# A nanobody against an Aeromicrobium N-acetyltransferase domain protein

The binder covers a patch where a short strand, a glycine-rich loop and two helical segments come together, with aromatic side chains on one side and exposed backbone in the middle. The target is an N-acetyltransferase domain-containing protein from Aeromicrobium, possibly just one domain of it, and the binder is a 118-residue nanobody.

Target sequence: MAEIVTDRPADRRFELHVDGVLAGYVDYRVSGSEYALPHTRVLDQFGGRGLGTVLVVGALEQIAEQGGQVLPYCSFVPWVMRDRPDLAALVPEARRAEFGL

Starting nanobody: QVQLVESGGGLVQAGGSLRLSCAASGSLSGLDSVGWYRQAPGKQRDFLAVIFDFGDTYYADSVKGRFTISRDNAKNTAYLQMNSLKVEDTAVYYCAATDERNFNREYWGQGTQVTVSS

A model of the two together, with the target as the first chain:
């Protein structure tokens, strides 16, 4: 089963596809190298399988590869980051407390 | 304004099970996350579990494998199934929810007492 996270700049979101079927997305707004992440969605038929975490980890890893920073306004992303301190480091140090990190 | 009311607490023997309920006065489906916390006398409130509207969950290590969080949007209710209860689980249990559309506003219930006897 192929779980692939792909950046879709034209749609300003990262998408998760499972065997070629769209399973969810993380919306973003980027300024320079700073990504604001206001919303995470997993489609109903894919819920309850941990795919939100797969999506968010994949998106954050791609931002990290680009040397980017993250402002996780979405309520879900900070929970993923609490399990992954290496990804929480993408949040500017001065802003981490604002997101409970 | 959303109100949350916990129920299902009580006295149970160690090794037993309880299911807590968290009923919402508004639509539970409009809340991004629902979580359970507990507080024993003289201690800080501890996180236990959270479930998101798309069903992903996170658990504190102390309850992983023993507690299961779920939500039923049709009944506007979230649940905490607690198995293999220990005396150390004795506490007031609270549910809380987050509304992302309202700047991640938090709503808290009043709490329900769970007492585990040896």
């Amino acid at each position: 089963m192929a779980e692939i996270v792909t950046d879709r700049p034209a749609d300003r979101r990262f998408e998760l596809h499972v065997d070629g079927v769209l399973a969810g997305y993380v919306d973003y707004r980027v300024s320079g190298s700073e990504y604001a992440l206001p919303h995470t969605r997993v489609l109903d038929q894919f819920g309850g399988r941990g795919l939100g975490t797969v999506l968010v980890v994949g998106a954050l890893e791609q931002i990290a590869e680009q040397g980017g920073q993250v402002l996780p306004y979405c309520s879900f992303v900070p929970w993923v980051m609490r399990d992954r301190p290496d990804l929480a480091a993408l949040v500017p140090e001065a802003r981490r407390a604002e997101f409970g990190l | 304004q959303v109100q949350l009311v916990e129920s299902g607490g009580g006295l149970v023997q160690a090794g037993g099970s309880l299911r807590l309920s968290c009923a919402a006065s508004g639509s539970l489906s409009g809340l991004d996350s629902v979580g359970w916390y507990r507080q024993a006398p003289g201690k800080q409130r501890d996180f236990l579990a959270v479930i998101f509207d798309f069903g992903d969950t996170y658990y504190a290590d102390s309850v992983k494998g023993r507690f299961t969080i779920s939500r039923d949007n049709a009944k506007n209710t979230a649940y905490l199934q607690m198995n293999s209860l220990k005396v150390e689980d004795t506490a007031v249990y609270y549910c809380a929810a987050t509304d992302e559309r309202n700047f991640n506003r938090e709503y808290w219930g009043q709490g329900t007492q769970v007492t585990v006897s040896s």

Nothing here is measured in a lab; every structure and every outcome is a computed prediction. Residues are numbered sequentially along each chain, with no antibody numbering scheme.

At the start, CDR2 supplies most of the contact. The binder's Val50, Phe52 and Tyr58, with framework Phe47, gather around the target's Trp79, while Phe54 and Asp56 face the glycine-rich loop and its neighbors. From CDR3, Glu100 hydrogen-bonds to the target's His39, and Asn104 to the backbone of its Tyr73. Each mutant is built on the best design so far, the incumbent, and compared with it.

## 1. D32S and F54Y

In the D32S/F54Y mutant, predicted recognition of the target is far poorer than in the starting design. Asp32, in CDR1, only grazes the target's Ser75. Phe54 lies against the target's Thr40, Val42 and Phe76, and makes a main-chain hydrogen bond with Gly48.

The mutant has no reliable docked position, so there are no new contacts to read. Tyrosine's hydroxyl may be hard to accommodate in a largely nonpolar niche, but the two changes cannot be separated.

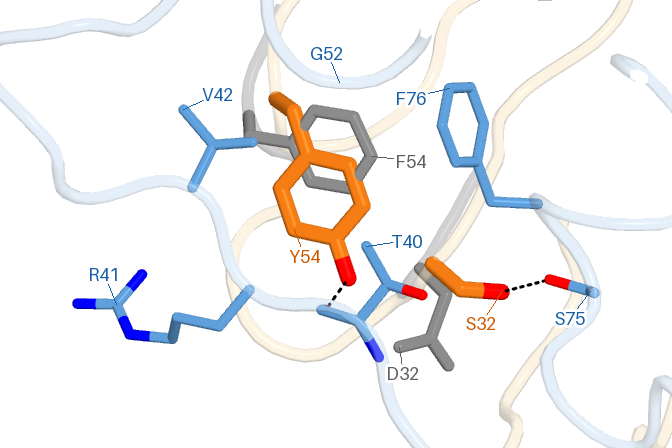
F54Y and D32S near the target's Thr40, Val42, Ser75 and Phe76, with old side chains gray, new ones orange and target residues blue. Here and below, any dashes link polar atoms that lie close in one sampled model; the text follows the consensus of the predictions, so the two can differ.

## 2. F54L

A single change is made to the binder, F54L, and the predicted outcome for binding is a steep decline. The complex no longer settles into a dependable arrangement.

Leucine is hydrophobic and has the same backbone groups to offer the target's Gly48, yet that is not enough. I infer that the niche between the target's Val42 and Phe76 needs the size and flat shape of a phenyl ring.

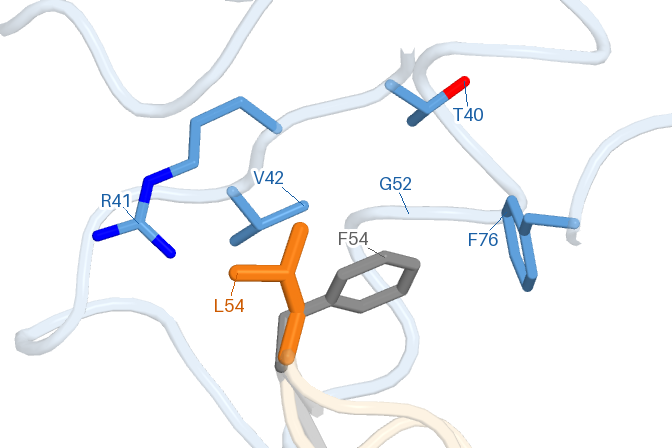
F54L, laid onto the earlier design's pose, with the target's Thr40, Val42 and Phe76.

## 3. F54G and D56S

The CDR2 changes F54G and D56S are predicted to weaken binding greatly. Asp56 hydrogen-bonds to the backbone of the target's Gly50, Gly52 and Thr53, where a helix begins. The first turn of a helix has unpaired amide groups, which are natural partners for a carboxylate.

Serine is shorter and uncharged, and glycine removes the ring at 54 altogether. No convincing complex forms, and the loss at 54 could explain that without any help from 56.

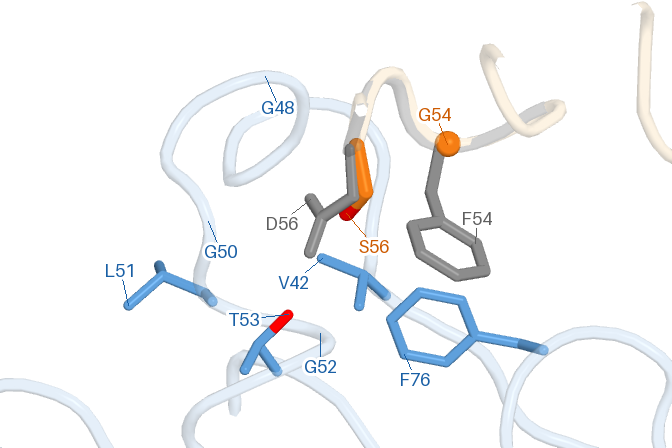
D56S and F54G, laid onto the earlier design's pose, beside the target's Val42, Gly48, Gly50, Gly52, Thr53 and Phe76.

## 4. F54Q and G55T

In the F54Q/G55T mutant, recognition is predicted to be much poorer than in the incumbent, which is still the starting design. Glutamine puts a flexible, polar side chain in the ring's niche. Threonine adds a branched one at 55, where glycine only brushes the target's Gly48.

The binder's placement becomes uncertain. Since replacing Phe54 can be this costly by itself, we learn little about position 55.

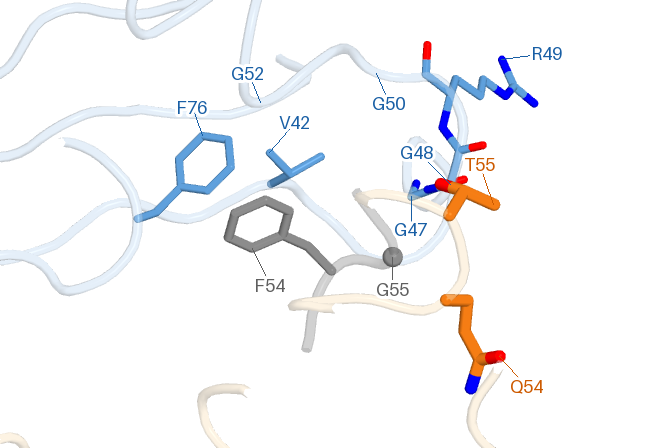
F54Q and G55T, laid onto the earlier design's pose, near the target's Val42, Gly47, Gly48 and Phe76.

## 5. V50I and D56E

Two changes are made in CDR2, V50I and D56E, and the predicted outcome is an improvement. Isoleucine rests on the target's Trp79 as valine does, with one more carbon. Glutamate keeps the hydrogen bonds to the backbone of the target's Gly52 and Thr53, gives up the one to Gly50 and adds one to the Thr53 side chain. It also lies against Gly50, Gly52 and Phe76.

The binder's Tyr58 loses its own bond to Thr53 and its contacts with the target's Val80 and Asp83, while Glu100 picks up the target's Cys74. The longer acid may fit the start of the helix better, or isoleucine may fill the space by Trp79 better. Both changes go forward in the new incumbent.

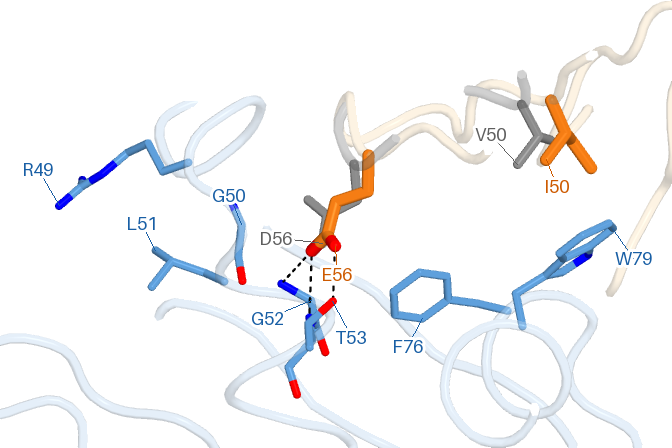
D56E and V50I with the target's Gly50, Gly52, Thr53, Phe76 and Trp79.

## 6. F52V and R101N

F52V in CDR2, together with R101N in CDR3, is predicted to weaken binding sharply. In the incumbent, Phe52 spans the target's Ser75, Phe76 and Trp79, whereas Arg101 makes only a glancing contact with the target's His39.

The mutant yields no trustworthy complex. I suspect the valine, which is too short to cover two aromatic side chains as a ring can, though neither change is tested alone.

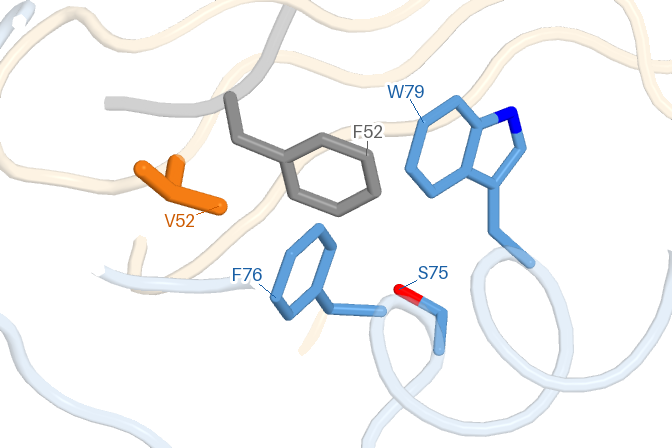
F52V beside the target's Ser75, Phe76 and Trp79.

## 7. I50K and Y58N

In the I50K/Y58N mutant, predicted recognition falls far below that of the incumbent. The binder's Ile50 and Tyr58 both touch the target's Trp79, and Tyr58 also meets Phe76.

Lysine brings a charge to this nonpolar cluster, and asparagine replaces a broad ring with a small amide. Either could explain why the binder no longer finds a well-defined position.

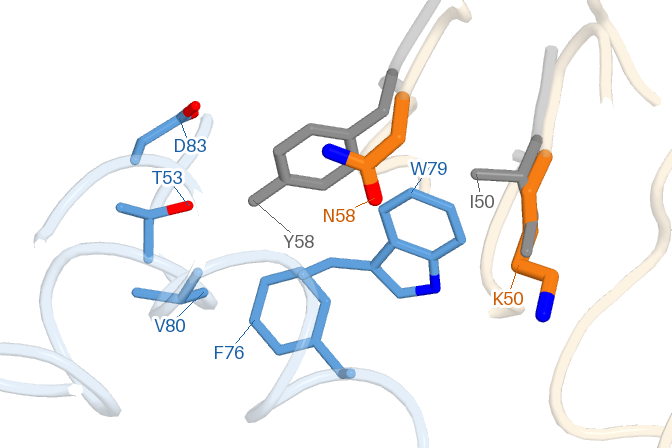
Y58N and I50K near the target's Thr53, Phe76, Trp79, Val80 and Asp83.

## 8. D32Y and R101A

The binder takes D32Y in CDR1 and R101A in CDR3, and the predicted result is better binding. Asp32 only skims the target's His39 and Ser75. Tyrosine sits against His39 and hydrogen-bonds to the backbone of the target's Thr40, a good use of a ring with a polar tip beside a strand.

Ala101 makes no lasting contact, so arginine's slight touch on His39 is gone, as is the contact of the binder's Glu100 with Cys74. The new tyrosine contacts are the likelier source of the gain, but removing arginine may contribute. This mutant becomes the incumbent.

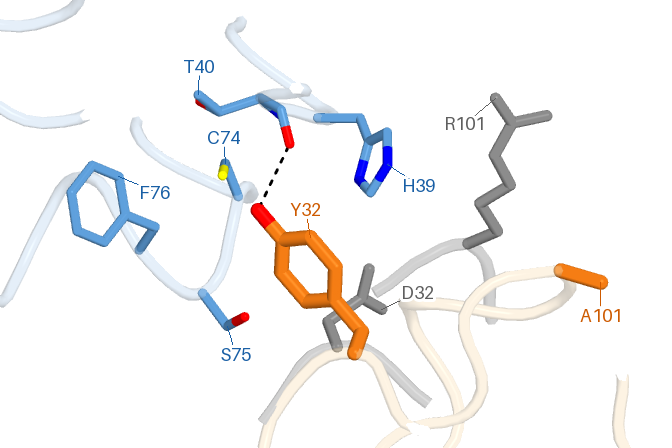
D32Y and R101A with the target's His39, Thr40, Cys74, Ser75 and Phe76.

## 9. T98N

The CDR3 change T98N is predicted to leave binding about as it is. Threonine has no consistent contact with the target, and asparagine just reaches the target's Ser75. The binder's Tyr32 and Glu100 also gain contact with Cys74.

These additions at the margin apparently count for little. The incumbent keeps Thr98.

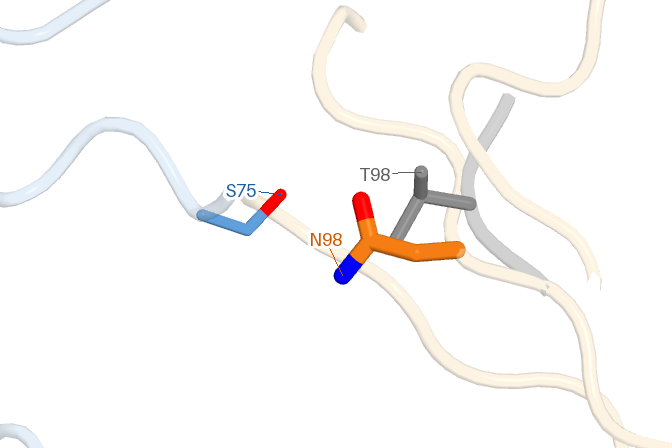
T98N beside the target's Ser75.

## 10. F52I and Y58D

In the F52I/Y58D mutant, recognition is predicted to be far poorer than in the incumbent, and no credible docked structure emerges. Both of the original binder rings lie on the target's Phe76 and Trp79.

Isoleucine keeps position 52 nonpolar but lacks a flat face, and aspartate puts a charge beside the target's aromatics. Losing two rings from this cluster is a plausible cause, though I cannot divide the cost between them.

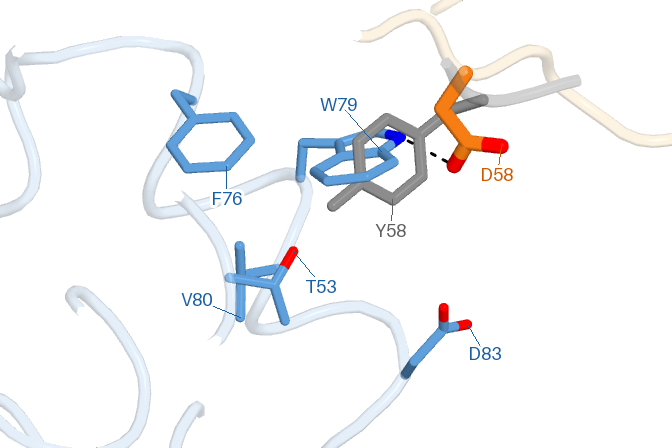
Y58D near the target's Thr53, Phe76, Trp79, Val80 and Asp83.

## 11. G55Y

One change is made in CDR2, G55Y, and the predicted outcome is an improvement. Gly55 has no persistent contact in the incumbent, while tyrosine lies across the target's Gly47 and Gly48.

Glycines leave their peptide planes exposed, offering a flat surface that a ring can probably cover well. Here the gain belongs to a single change, and Tyr55 joins the incumbent.

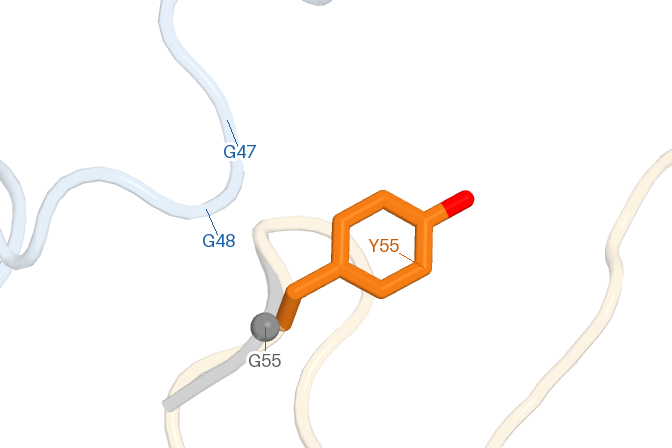
G55Y with the target's Gly47 and Gly48.

## 12. Y32N and F52T

Y32N in CDR1 and F52T in CDR2 are together predicted to weaken binding severely. This mutant still docks, so we can see what goes. Asn32 merely grazes the target's His39 and Ser75, without tyrosine's bond to the Thr40 backbone. Thr52 retains the target's Phe76 but loses Ser75 and Trp79.

The effects spread: the binder's Tyr55 leaves the target's Gly47 and Gly48, and Phe103 leaves Pro38. Phe54 gains contact with the target's Thr40, and Tyr58 regains Val80 and its bond to Thr53, but these do not compensate. The two smaller side chains seem to let the binder shift on the surface.

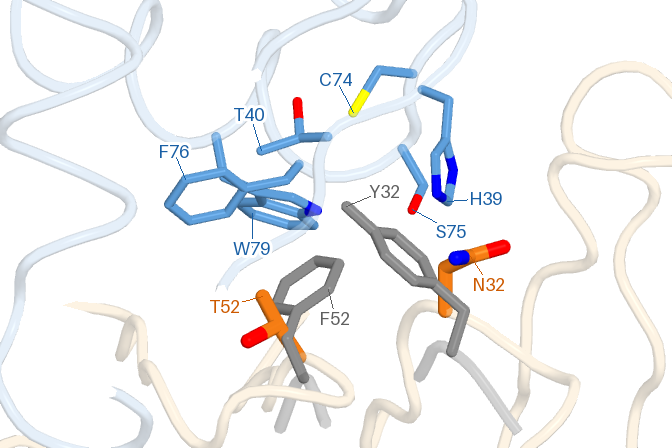
Y32N and F52T with the target's His39, Thr40, Ser75, Phe76 and Trp79.

## 13. R105Y

In the R105Y mutant, predicted recognition is about equal to that of the incumbent. Neither arginine nor tyrosine at this CDR3 position makes a sustained contact with the target, which probably explains why trading a charge for a ring matters so little. The change is not kept.

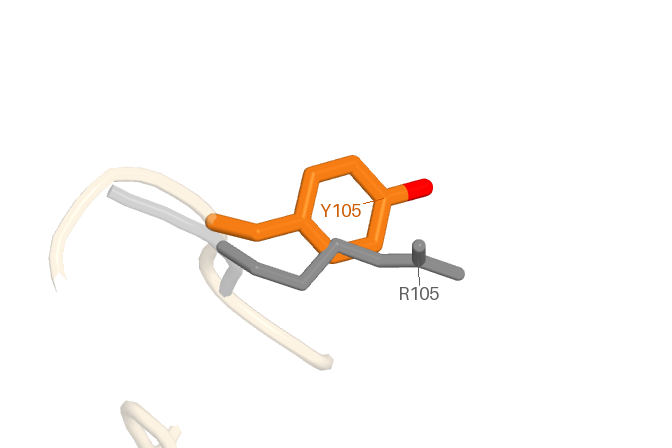
R105Y, with no target residue close enough to be drawn.

## 14. F103Y and R105Y

Two CDR3 changes are made, F103Y and R105Y, and predicted binding is essentially unchanged. Phe103 rests against the target's Pro38 and His39. Tyr103 does not hold those contacts, and position 105 again makes none.

Since R105Y alone is neutral, the contact made by Phe103 looks dispensable. The incumbent stands.

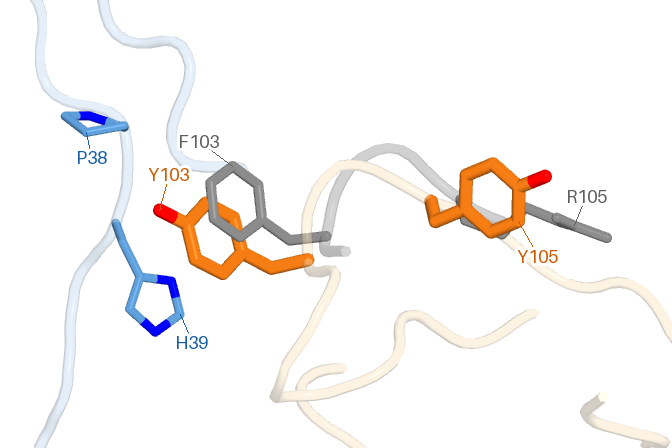
F103Y and R105Y, with the target's Pro38 and His39.

## 15. F54Q and Y55Q

The CDR2 changes F54Q and Y55Q are predicted to weaken binding drastically. In the incumbent, Phe54 nestles among the target's Val42, Gly52 and Phe76 and keeps its main-chain bond to Gly48, while Tyr55 covers Gly47 and Gly48.

With two glutamines, the binder has no dependable placement. Earlier designs dock with only a glycine at 55, so the loss of Phe54 is the likelier main cause.

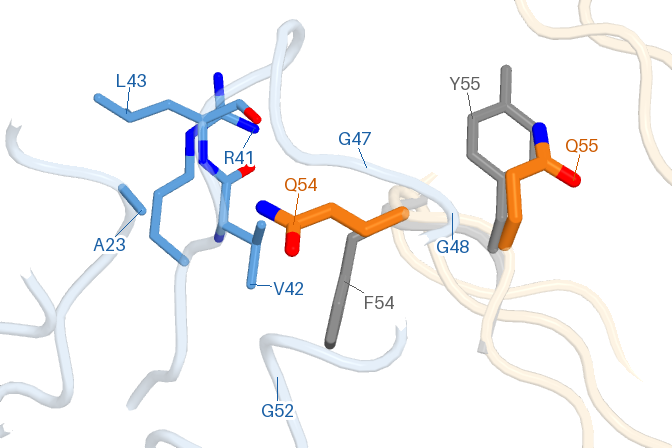
F54Q and Y55Q, laid onto the earlier design's pose, near the target's Val42, Gly47, Gly48 and Gly52.

## 16. Y32T and F54T

In the Y32T/F54T mutant, predicted recognition is much poorer than in the incumbent, and the docking is again unresolved. Threonine at 32 is probably too short to reproduce tyrosine's contacts with the target's His39 and Thr40. At 54 it offers little to fill the space between the target's Val42 and Phe76. The cost of each is unknown, but the result agrees with every other replacement of Phe54.

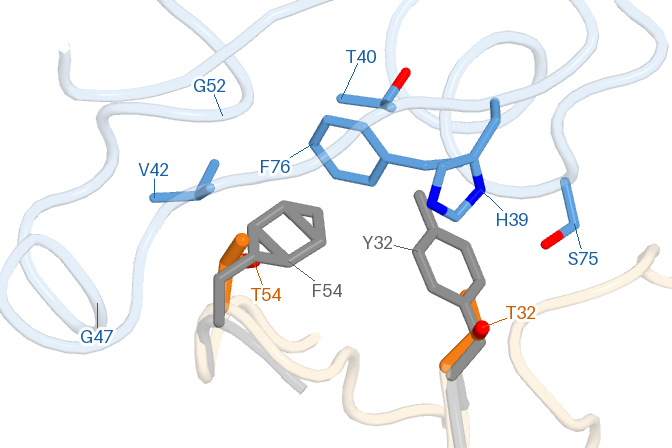
F54T and Y32T, laid onto the earlier design's pose, near the target's His39, Thr40, Val42 and Phe76.

## What this target wants

The best design is mutant 11, which carries D32Y, V50I, G55Y, D56E and R101A. It is predicted to bind far better than the starting nanobody, with a confidently modelled interface.

Final nanobody: QVQLVESGGGLVQAGGSLRLSCAASGSLSGLYSVGWYRQAPGKQRDFLAIIFDFYETYYADSVKGRFTISRDNAKNTAYLQMNSLKVEDTAVYYCAATDEANFNREYWGQGTQVTVSS

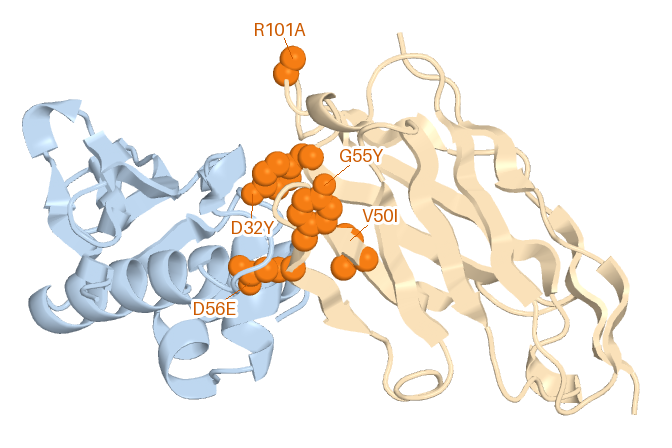
The whole final complex, with the target pale blue, the binder pale orange and the side chains that differ from the start shown as orange spheres.

The predictions favor an interface carried by CDR2 and rich in rings. The clearest preference is for phenylalanine at binder position 54, between the target's Val42 and Phe76, where even leucine is a poor substitute. The target's Phe76 and Trp79 appear to want a nonpolar cover, supplied by Phe52, Tyr58, Ile50 and framework Phe47, although the evidence for the first three comes from paired changes and Phe47 is never varied.

Exposed target backbone offers the other footholds. The predictions favor tyrosine at binder position 55 over the target's Gly47 and Gly48. They also favor designs with glutamate at 56, capping the helix at the target's Leu51 to Thr53, and tyrosine at 32, reaching the Thr40 backbone, though each arrives with a second change. The binder's Asp53 forms a salt bridge with the target's Arg41 in the final model, but its value is untested.

The changes tried at CDR3 positions 98, 103 and 105 make little predicted difference. What the predictions argue against is replacing Phe54, shrinking the rings at 52 and 58, or bringing charged and small polar side chains into the cluster around the target's Phe76 and Trp79.